# Fitting an antibody Fv to a (2Fe-2S) ferredoxin domain-containing protein

One arginine stands out at this site. It sits in a helix near the target's C terminus, between an acidic stretch and a nonpolar patch, and both chains of the starting antibody reach it. The target is a (2Fe-2S) ferredoxin domain-containing protein from Comamonadaceae.

Target sequence: MKLETFKFKRIVVVCADCEDRSDGPRHLSSKSATKELRRLSADSPVRARVTRTRCLGLCPHKALAAVALGESLPAMSAEMDDEADLRVLARYAFGPDGVKR

Starting Fv: VH: QVQLVQSGAEVKKPGASVKVSCKAFGYTFTDYIIHWVRQAPGQGLEWVGWISPSSGRANYAQKFQGRVTMTRDTSISTAYMELSRLRSDDTAVYYCAREEGVSAFLSIWGQGTMVTVSS VL: DIQMTQSPSSVSASVGDRVTIACRASESSFSYLNWYQQRPGKAPQLLIYANSYLQSGVPSRFSGSGSGTDFTLTINSLQPEDFATYYCQQLVGKTSTFGGGTKLEIK

Structure prediction before any mutation:
Amino acid sequence: MKLETFKFKRIVVVCADCEDRSDGPRHLSSKSATKELRRLSADSPVRARVTRTRCLGLCPHKALAAVALGESLPAMSAEMDDEADLRVLARYAFGPDGVKR
Amino acid sequence: QVQLVQSGAEVKKPGASVKVSCKAFGYTFTDYIIHWVRQAPGQGLEWVGWISPSSGRANYAQKFQGRVTMTRDTSISTAYMELSRLRSDDTAVYYCAREEGVSAFLSIWGQGTMVTVSS
Amino acid sequence: DIQMTQSPSSVSASVGDRVTIACRASESSFSYLNWYQQRPGKAPQLLIYANSYLQSGVPSRFSGSGSGTDFTLTINSLQPEDFATYYCQQLVGKTSTFGGGTKLEIK
Repeated sequence: MKLETFKFKRIVVVCADCEDRSDGPRHLSSKSATKELRRLSADSPVRARVTRTRCLGLCPHKALAAVALGESLPAMSAEMDDEADLRVLARYAFGPDGVKR
Repeated sequence: QVQLVQSGAEVKKPGASVKVSCKAFGYTFTDYIIHWVRQAPGQGLEWVGWISPSSGRANYAQKFQGRVTMTRDTSISTAYMELSRLRSDDTAVYYCAREEGVSAFLSIWGQGTMVTVSS
Repeated sequence: DIQMTQSPSSVSASVGDRVTIACRASESSFSYLNWYQQRPGKAPQLLIYANSYLQSGVPSRFSGSGSGTDFTLTINSLQPEDFATYYCQQLVGKTSTFGGGTKLEIK
């Protein structure tokens, strides 16, 4: 097996299971949030991959869980209530290189 | 054709309130944050605040906190900005604009609403 | 809140000149910067988003650069229609801020 450089510098992973909980998100769905994050990443100069996954172990009350990580990007989790929160995550995940200034 | 159409010019006396409307066309209103930006005659652009049409949550510039209220009516795809206790230095053109992209750029602007505050 | 300082506040130039307009943020952020053009009596129009990307329909003589706290807008080979006021803008956290503007006048 040969290890190769991965082509995406940033990854956002959205919980697919949060909306199945009785205390799941009220203003976002996993599918709609993923679609919107993909649209926002298309305007980014940083090559990013947005995907859905099984439970992230975060289980936020009435919110949608996601994690952003990547090259030069400290891993951060988010508990999103609405699209304003989703845009905060997007600005972190798809923002300029170098998080610590 | 995506556009934002604002209500007409207003003339108000000091101490009154004004409510400016911004109707969205050609896109899903609840998908995009709406900003309000004003410009006094001969002056630069001044950010007033934004509203999330889906939740109704708003965030205001500190200068306007306590005097501005932003609302929306999703049934008619319309955002509103109300400014109270008007004074002469509130005389300005008030714009609504739609936020887009990761950089939060404002690509779609309303035509502007002139609000004149005079005694 | 981040303050955005534009310089110069005005500049006189001739058609064909190259002009550079600066925008400085009071502190570094994790945000991209946008540039707008405003002609007299008109709403602002987006020129450049995310530091350096040209909006659709914007001529290639416009370019943006910079990162961190220091950003520039460059206009190569000025045209008569470029005499307008230019604004930079960032959204940091939940607060948007515009620069004070740079008026580009004919010499």

All structures and binding changes here come from computational prediction, with nothing measured. Numbering runs sequentially along each chain, without an antibody scheme. Each step mutates the template, meaning the best design so far, and is compared with it.

## 1. Heavy A104L + light F30S

With heavy A104L + light F30S, computed binding goes down sharply. In the template, light Phe30 in CDR-L1 rests against target Val99 and Arg101, while heavy Ala104 in CDR-H3 grazes target Arg91. The variant has no reliable modelled pose. Serine may give up useful aromatic surface, or leucine may crowd the interface, but the pair cannot separate these possibilities.

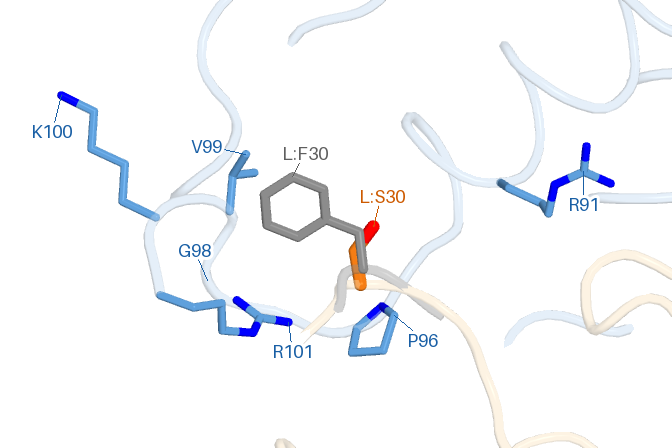
Light F30S, overlaid on the template's pose, with the old side chain gray, the new one orange and target residues including Arg91, Val99 and Arg101 blue. Here and below, any dashes link polar atoms that lie close in one sampled model; only those that persist from model to model count as bonds in the text.

## 2. Heavy S54N + R57N

Heavy S54N + R57N, both in CDR-H2, is predicted to be neutral, so the template stays. Heavy position 54 trades its hydrogen bond to target Glu83 for one to the target His27 backbone. Heavy Arg57's salt bridges with target Asp82 and Asp85 give way to asparagine hydrogen bonds with Asp81 and Asp82. Light Lys94 picks up target Asp85 and Val88, so the exchanges may roughly cancel.

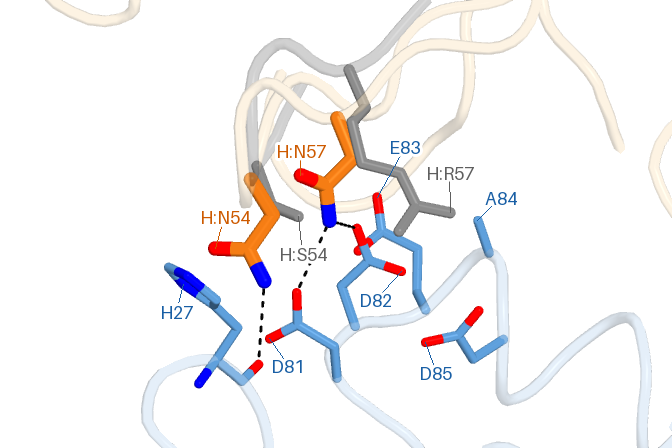
Heavy S54N + R57N near target His27, Asp81, Asp82, Glu83 and Asp85.

## 3. Heavy F105N + light G93Y

Heavy F105N + light G93Y is computed to be favorable and becomes the template. In CDR-L3, light Tyr93 keeps glycine's backbone hydrogen bond to target Arg91 and adds packing against Val88. Heavy Phe105 in CDR-H3 only skims target Asp43, and its replacement has no lasting contact.

Elsewhere, heavy Arg57 pairs with target Asp81, light Lys94 pairs with target Asp85, and light Phe30 meets target Arg91. Covering a nonpolar valine with a ring plausibly helps, though neither mutation is tested alone.

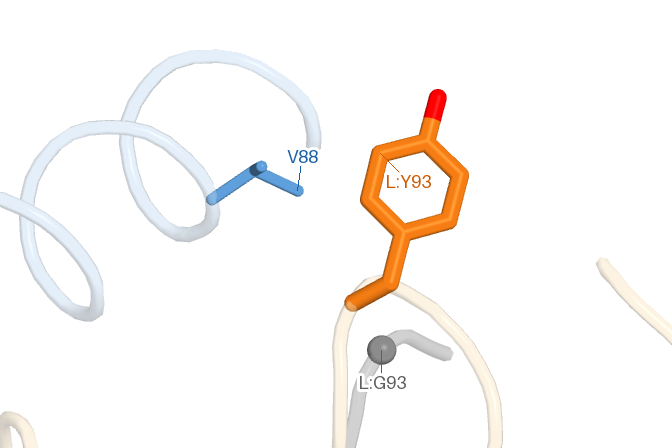
Light G93Y beside target Val88.

## 4. Heavy S52G

On this template, heavy S52G is predicted to be deleterious and is dropped. The CDR-H2 serine hydrogen bonds to target Glu83, which glycine hardly reaches. The pose shifts: the backbones of heavy Ser54 and Ser55 now bond to that glutamate, but heavy Ser55 leaves target Asp82 and heavy Ile33 leaves target Ala84. In this setting, the new arrangement apparently fails to repay the losses.

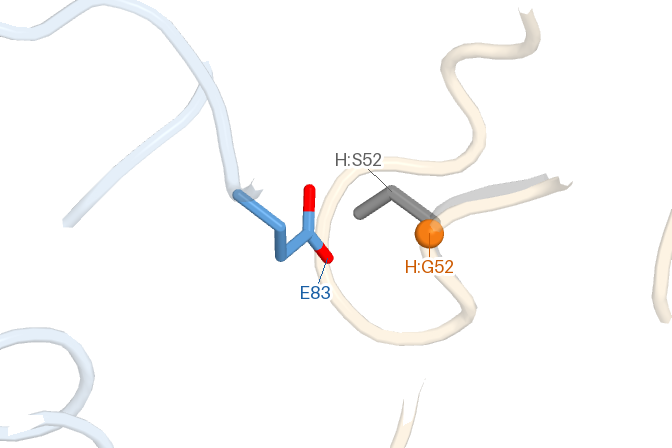
Heavy S52G beside target Glu83, with the template overlaid on the new pose.

## 5. Heavy G101K

Heavy G101K is computed to be strongly unfavorable. The CDR-H3 glycine lies just within reach of target Leu40 and Arg87. Lysine packs against Leu40 but brings its positive charge close to target Arg39. The Fv moves, separating heavy Val102 from target Ser44 and light Tyr32 from target Pro45. Charge repulsion and added bulk are both reasonable suspects.

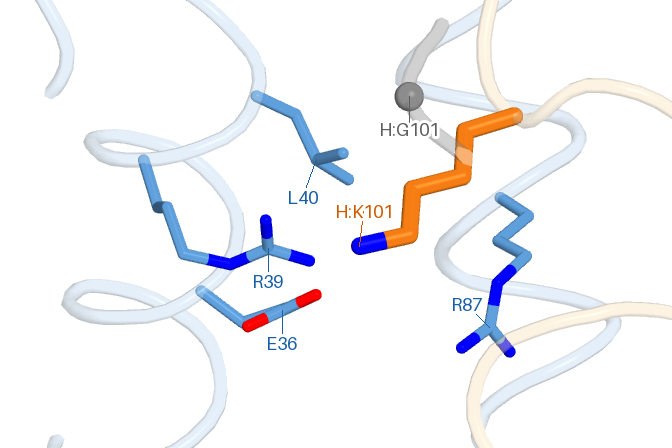
Heavy G101K among target Glu36, Arg39, Leu40 and Arg87.

## 6. Heavy S55R + light Y93F

After heavy S55R + light Y93F, computed binding goes down. Light Phe93 keeps tyrosine's packing with target Val88 and its backbone bond to Arg91. Heavy Arg55, however, lies against target His27, giving up serine's hydrogen bond and packing with Asp82. Heavy Arg57 also loses target Asp81. The contacts point toward CDR-H2, without excluding a cost at light 93. A positive charge added near an acidic patch need not find a partner.

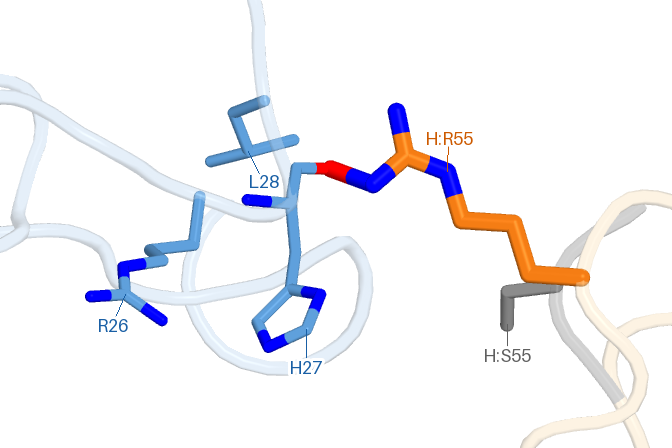
Heavy S55R near target Arg26, His27 and Leu28, with the template overlaid on the new pose.

## 7. Light Y32N + L91T

Light Y32N + L91T is predicted to be highly deleterious. Light Tyr32 in CDR-L1 spreads across target Pro45, Phe94, Gly95 and Pro96 and hydrogen bonds to the Phe94 backbone. Light Leu91 in CDR-L3 leans on target Arg91. The variant cannot be placed with confidence, but these smaller, polar side chains would probably cover much less of that surface.

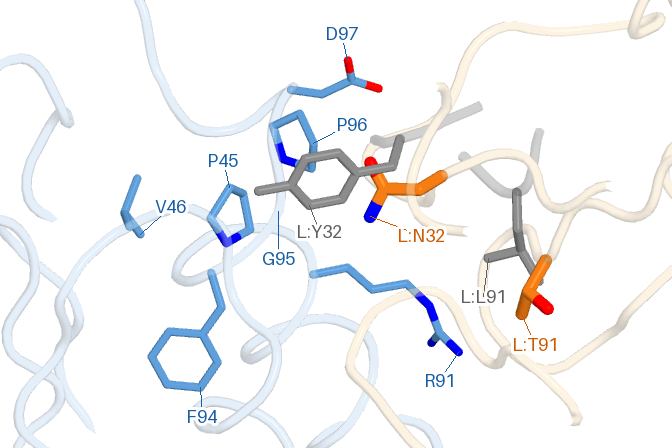
Light Y32N + L91T with target Pro45, Arg91, Phe94, Gly95 and Pro96.

## 8. Light F30V

Light F30V alone sends computed binding down steeply. In the current template, the phenylalanine sits against target Arg91 and Tyr92, whereas valine holds no stable contact. Light Tyr32 also loses target Pro45, and heavy Val102 loses target Ser44. New heavy-chain contacts with target Arg39 and Arg91 do not compensate. Hydrophobicity alone seems insufficient at light 30, which likely needs the reach of a ring.

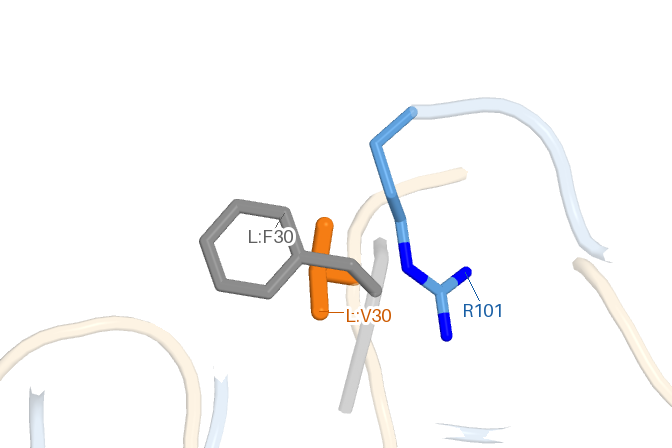
Light F30V near target Arg101, with the template overlaid on the new pose.

## 9. Heavy E99Y + light Y32I

Heavy E99Y + light Y32I is computed to be very unfavorable, and no dependable pose emerges. Heavy Glu99 in CDR-H3 forms a salt bridge with target Arg91 in the template, which neutral tyrosine cannot do. Isoleucine at light 32 lacks the ring and hydroxyl that suit the patch around target Phe94. Either loss could matter.

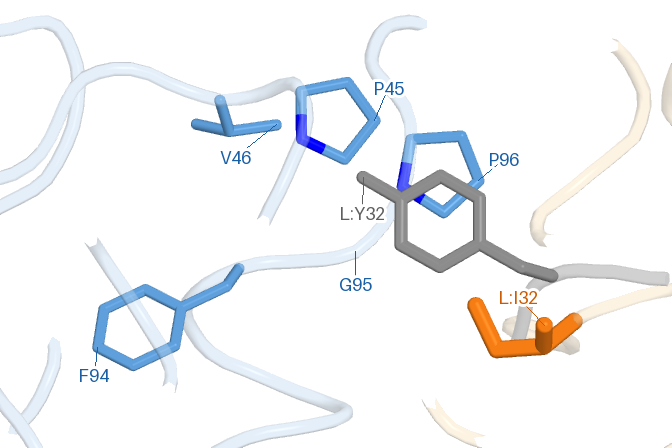
Light Y32I, overlaid on the template's pose, near target Pro45, Phe94, Gly95 and Pro96.

## 10. Heavy S54L + light Y32I

For heavy S54L + light Y32I, computed binding again goes far down, leaving the pose uncertain. Leucine cannot reproduce heavy Ser54's side-chain hydrogen bond to target Glu83, and light Tyr32 is once more removed from its patch. Y32I is the common factor with step 9, which makes it the likelier cause, although it has a partner mutation both times.

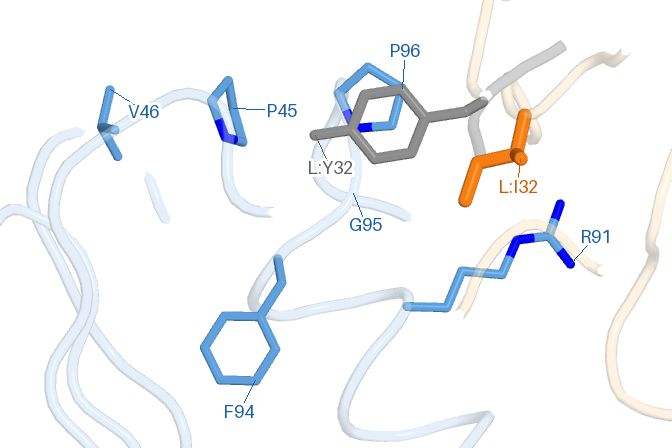
Light Y32I with target Pro45, Arg91, Phe94 and Pro96.

## 11. Light F30Y

Light F30Y is predicted to be beneficial and is carried forward. Tyrosine preserves phenylalanine's packing with target Arg91 and Tyr92 and extends it to Arg101. Read alongside valine and serine at this position, the result suggests that the ring supplies the fit, while the hydroxyl adds reach toward a polar neighbor.

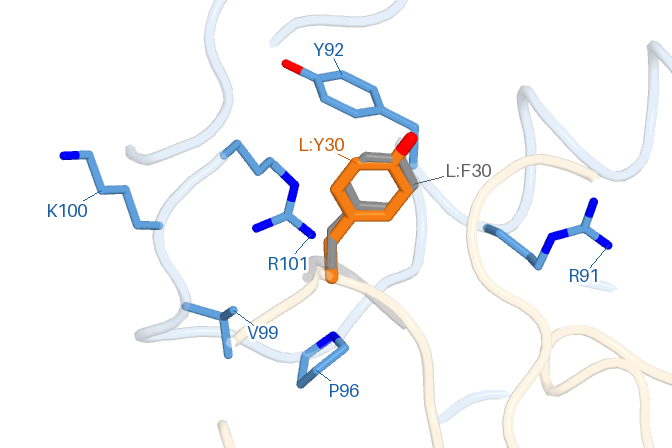
Light F30Y among target Arg91, Tyr92, Val99 and Arg101.

## 12. Heavy S52G + R57N

With heavy S52G + R57N, computed binding goes up, and both mutations enter the template. Glycine gives up serine's hydrogen bonds to target Asp82 and Glu83. Asparagine replaces arginine's salt bridges to target Asp81, Asp82 and Asp85 with a hydrogen bond to Asp82. The heavy Ser54 and Ser55 backbones engage target Glu83, and heavy Tyr32 meets target Arg39.

Those gains also appear in step 4, where S52G is unfavorable, so the contacts do not explain the reversal. Perhaps the shorter Asn57 suits the rearranged loop better, though the template now also carries light Tyr30.

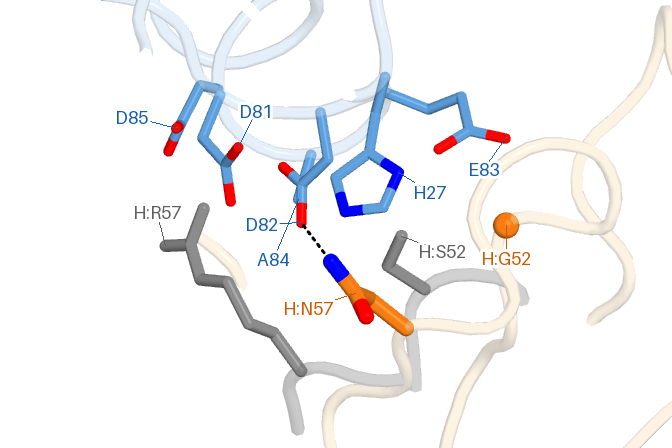
Heavy S52G + R57N facing target Asp81, Asp82, Glu83 and Asp85.

## 13. Light Y32W

Light Y32W is computed to be unfavorable. Tryptophan still covers target Phe94, Gly95 and Pro96, but loses tyrosine's Pro45 packing and its bond to the Phe94 backbone. Heavy Val102 moves from target Ser44 and Phe94 toward Leu40 and Asp43. A larger ring appears to be no substitute for tyrosine's shape and well-placed hydroxyl.

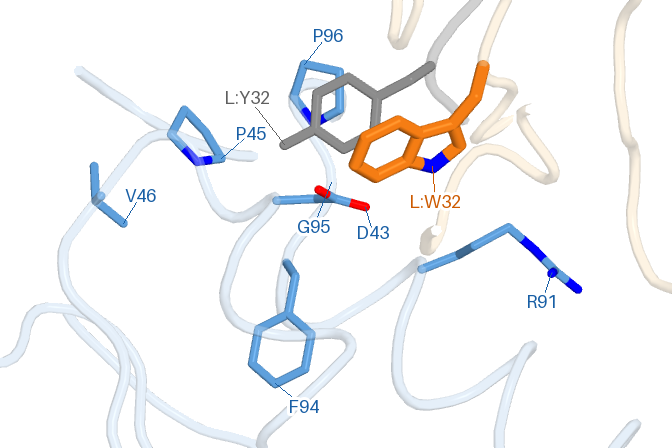
Light Y32W beside target Pro45, Phe94, Gly95 and Pro96.

## 14. Heavy I33F + light Y93S

Heavy I33F + light Y93S is predicted to be strongly deleterious. In CDR-H1, heavy Phe33 retains isoleucine's contacts with target Glu83 and Arg87 and adds Ala84. Light Ser93 only brushes target Val88 and Arg91, losing tyrosine's packing and backbone bond. The pose changes, and backbone bonds from heavy Ser54 to target Glu83 and heavy Glu100 to target Arg39 disappear. Extra bulk on one chain and missing bulk on the other could both contribute.

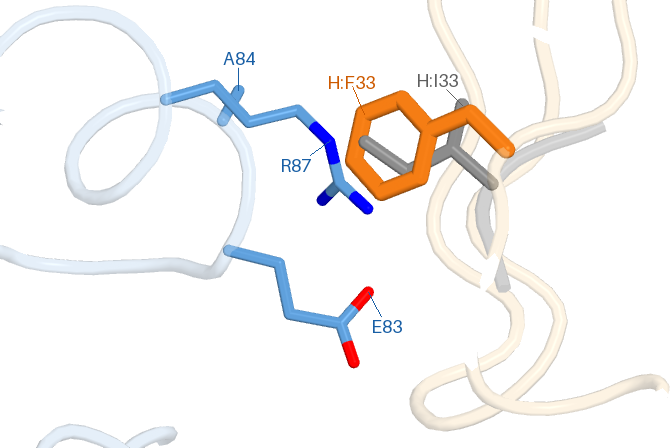
Heavy I33F against target Glu83, Ala84 and Arg87.

## 15. Heavy G52S + light Y32F

Heavy G52S + light Y32F takes computed binding down by a large margin. Restored heavy Ser52 bonds to target Asp82 and Glu83, while the heavy Ser54 and Ser55 backbones release Glu83. Light Phe32 keeps only target Gly95 and Pro96, losing Pro45 and Phe94 along with the hydrogen bond. The hydroxyl may help seat the whole ring, but the heavy-chain reversion may share the blame.

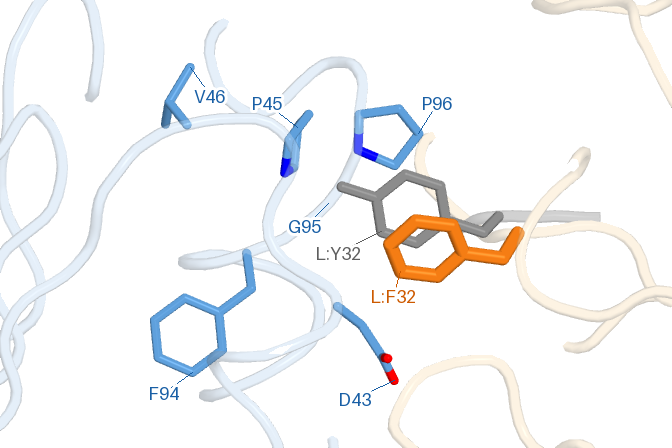
Light Y32F near target Pro45, Phe94, Gly95 and Pro96.

## 16. Heavy D31Y + light Y32F

Heavy D31Y + light Y32F is computed to be unfavorable. Heavy position 31 in CDR-H1 remains peripheral, grazing target Glu36 and Arg87 and losing a faint contact with Arg39. Light Phe32 again holds only target Gly95 and Pro96, and heavy Val102 slips from target Ser44 and Phe94 toward Asp43. The repeated pattern implicates the missing hydroxyl, while the milder drop than in step 15 suggests that the partner mutation matters too.

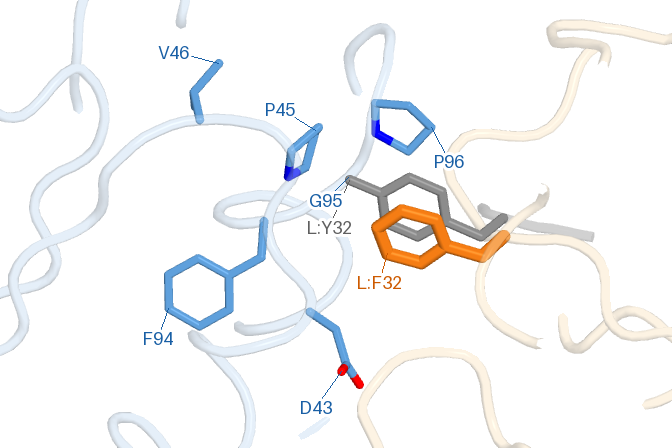
Light Y32F with target Asp43, Pro45, Phe94 and Pro96.

## The best design and what the predictions favor

The best design is the template from step 12, with predicted binding far better than the start and a confidently modelled interface. It carries heavy S52G + R57N + F105N and light F30Y + G93Y.

Final Fv: VH: QVQLVQSGAEVKKPGASVKVSCKAFGYTFTDYIIHWVRQAPGQGLEWVGWIGPSSGNANYAQKFQGRVTMTRDTSISTAYMELSRLRSDDTAVYYCAREEGVSANLSIWGQGTMVTVSS VL: DIQMTQSPSSVSASVGDRVTIACRASESSYSYLNWYQQRPGKAPQLLIYANSYLQSGVPSRFSGSGSGTDFTLTINSLQPEDFATYYCQQLVYKTSTFGGGTKLEIK

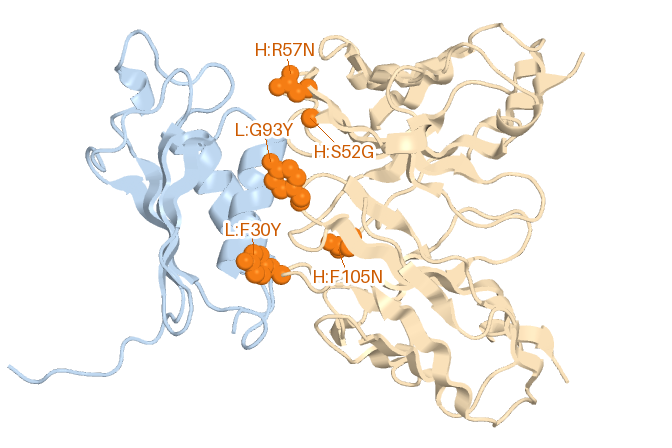
The whole final complex, with the target pale blue, the Fv pale orange and side chains that differ from the start as orange spheres.

On the light chain, the predictions favor aromatic side chains. Light 32 prefers tyrosine specifically, covering target Pro45 and Phe94 through Pro96 while bonding to the backbone. Light 30 does best with tyrosine beside target Tyr92, and a ring at light 93 appears useful over target Val88. Light Leu91 rests on target Arg91, and light Lys94 pairs with target Asp85.

On the heavy chain, the favored design keeps acidic Glu99 by target Arg87, nonpolar Val102 against target Ser44, Ala90, Arg91 and Phe94, and Ile33 and Trp50 along the target helix. It meets target Asp82 and Glu83 with the small, neutral heavy Ser54, Ser55 and Asn57. Heavy Gly52 is favored only in the template that also has Asn57, so the two are best kept together.

The predictions argue against replacing light Tyr32, shrinking light 30, or putting lysine at heavy 101 near target Arg39. They also give no reason to maximize salt bridges at the acidic patch, where loop fit seems to matter more than positive charge.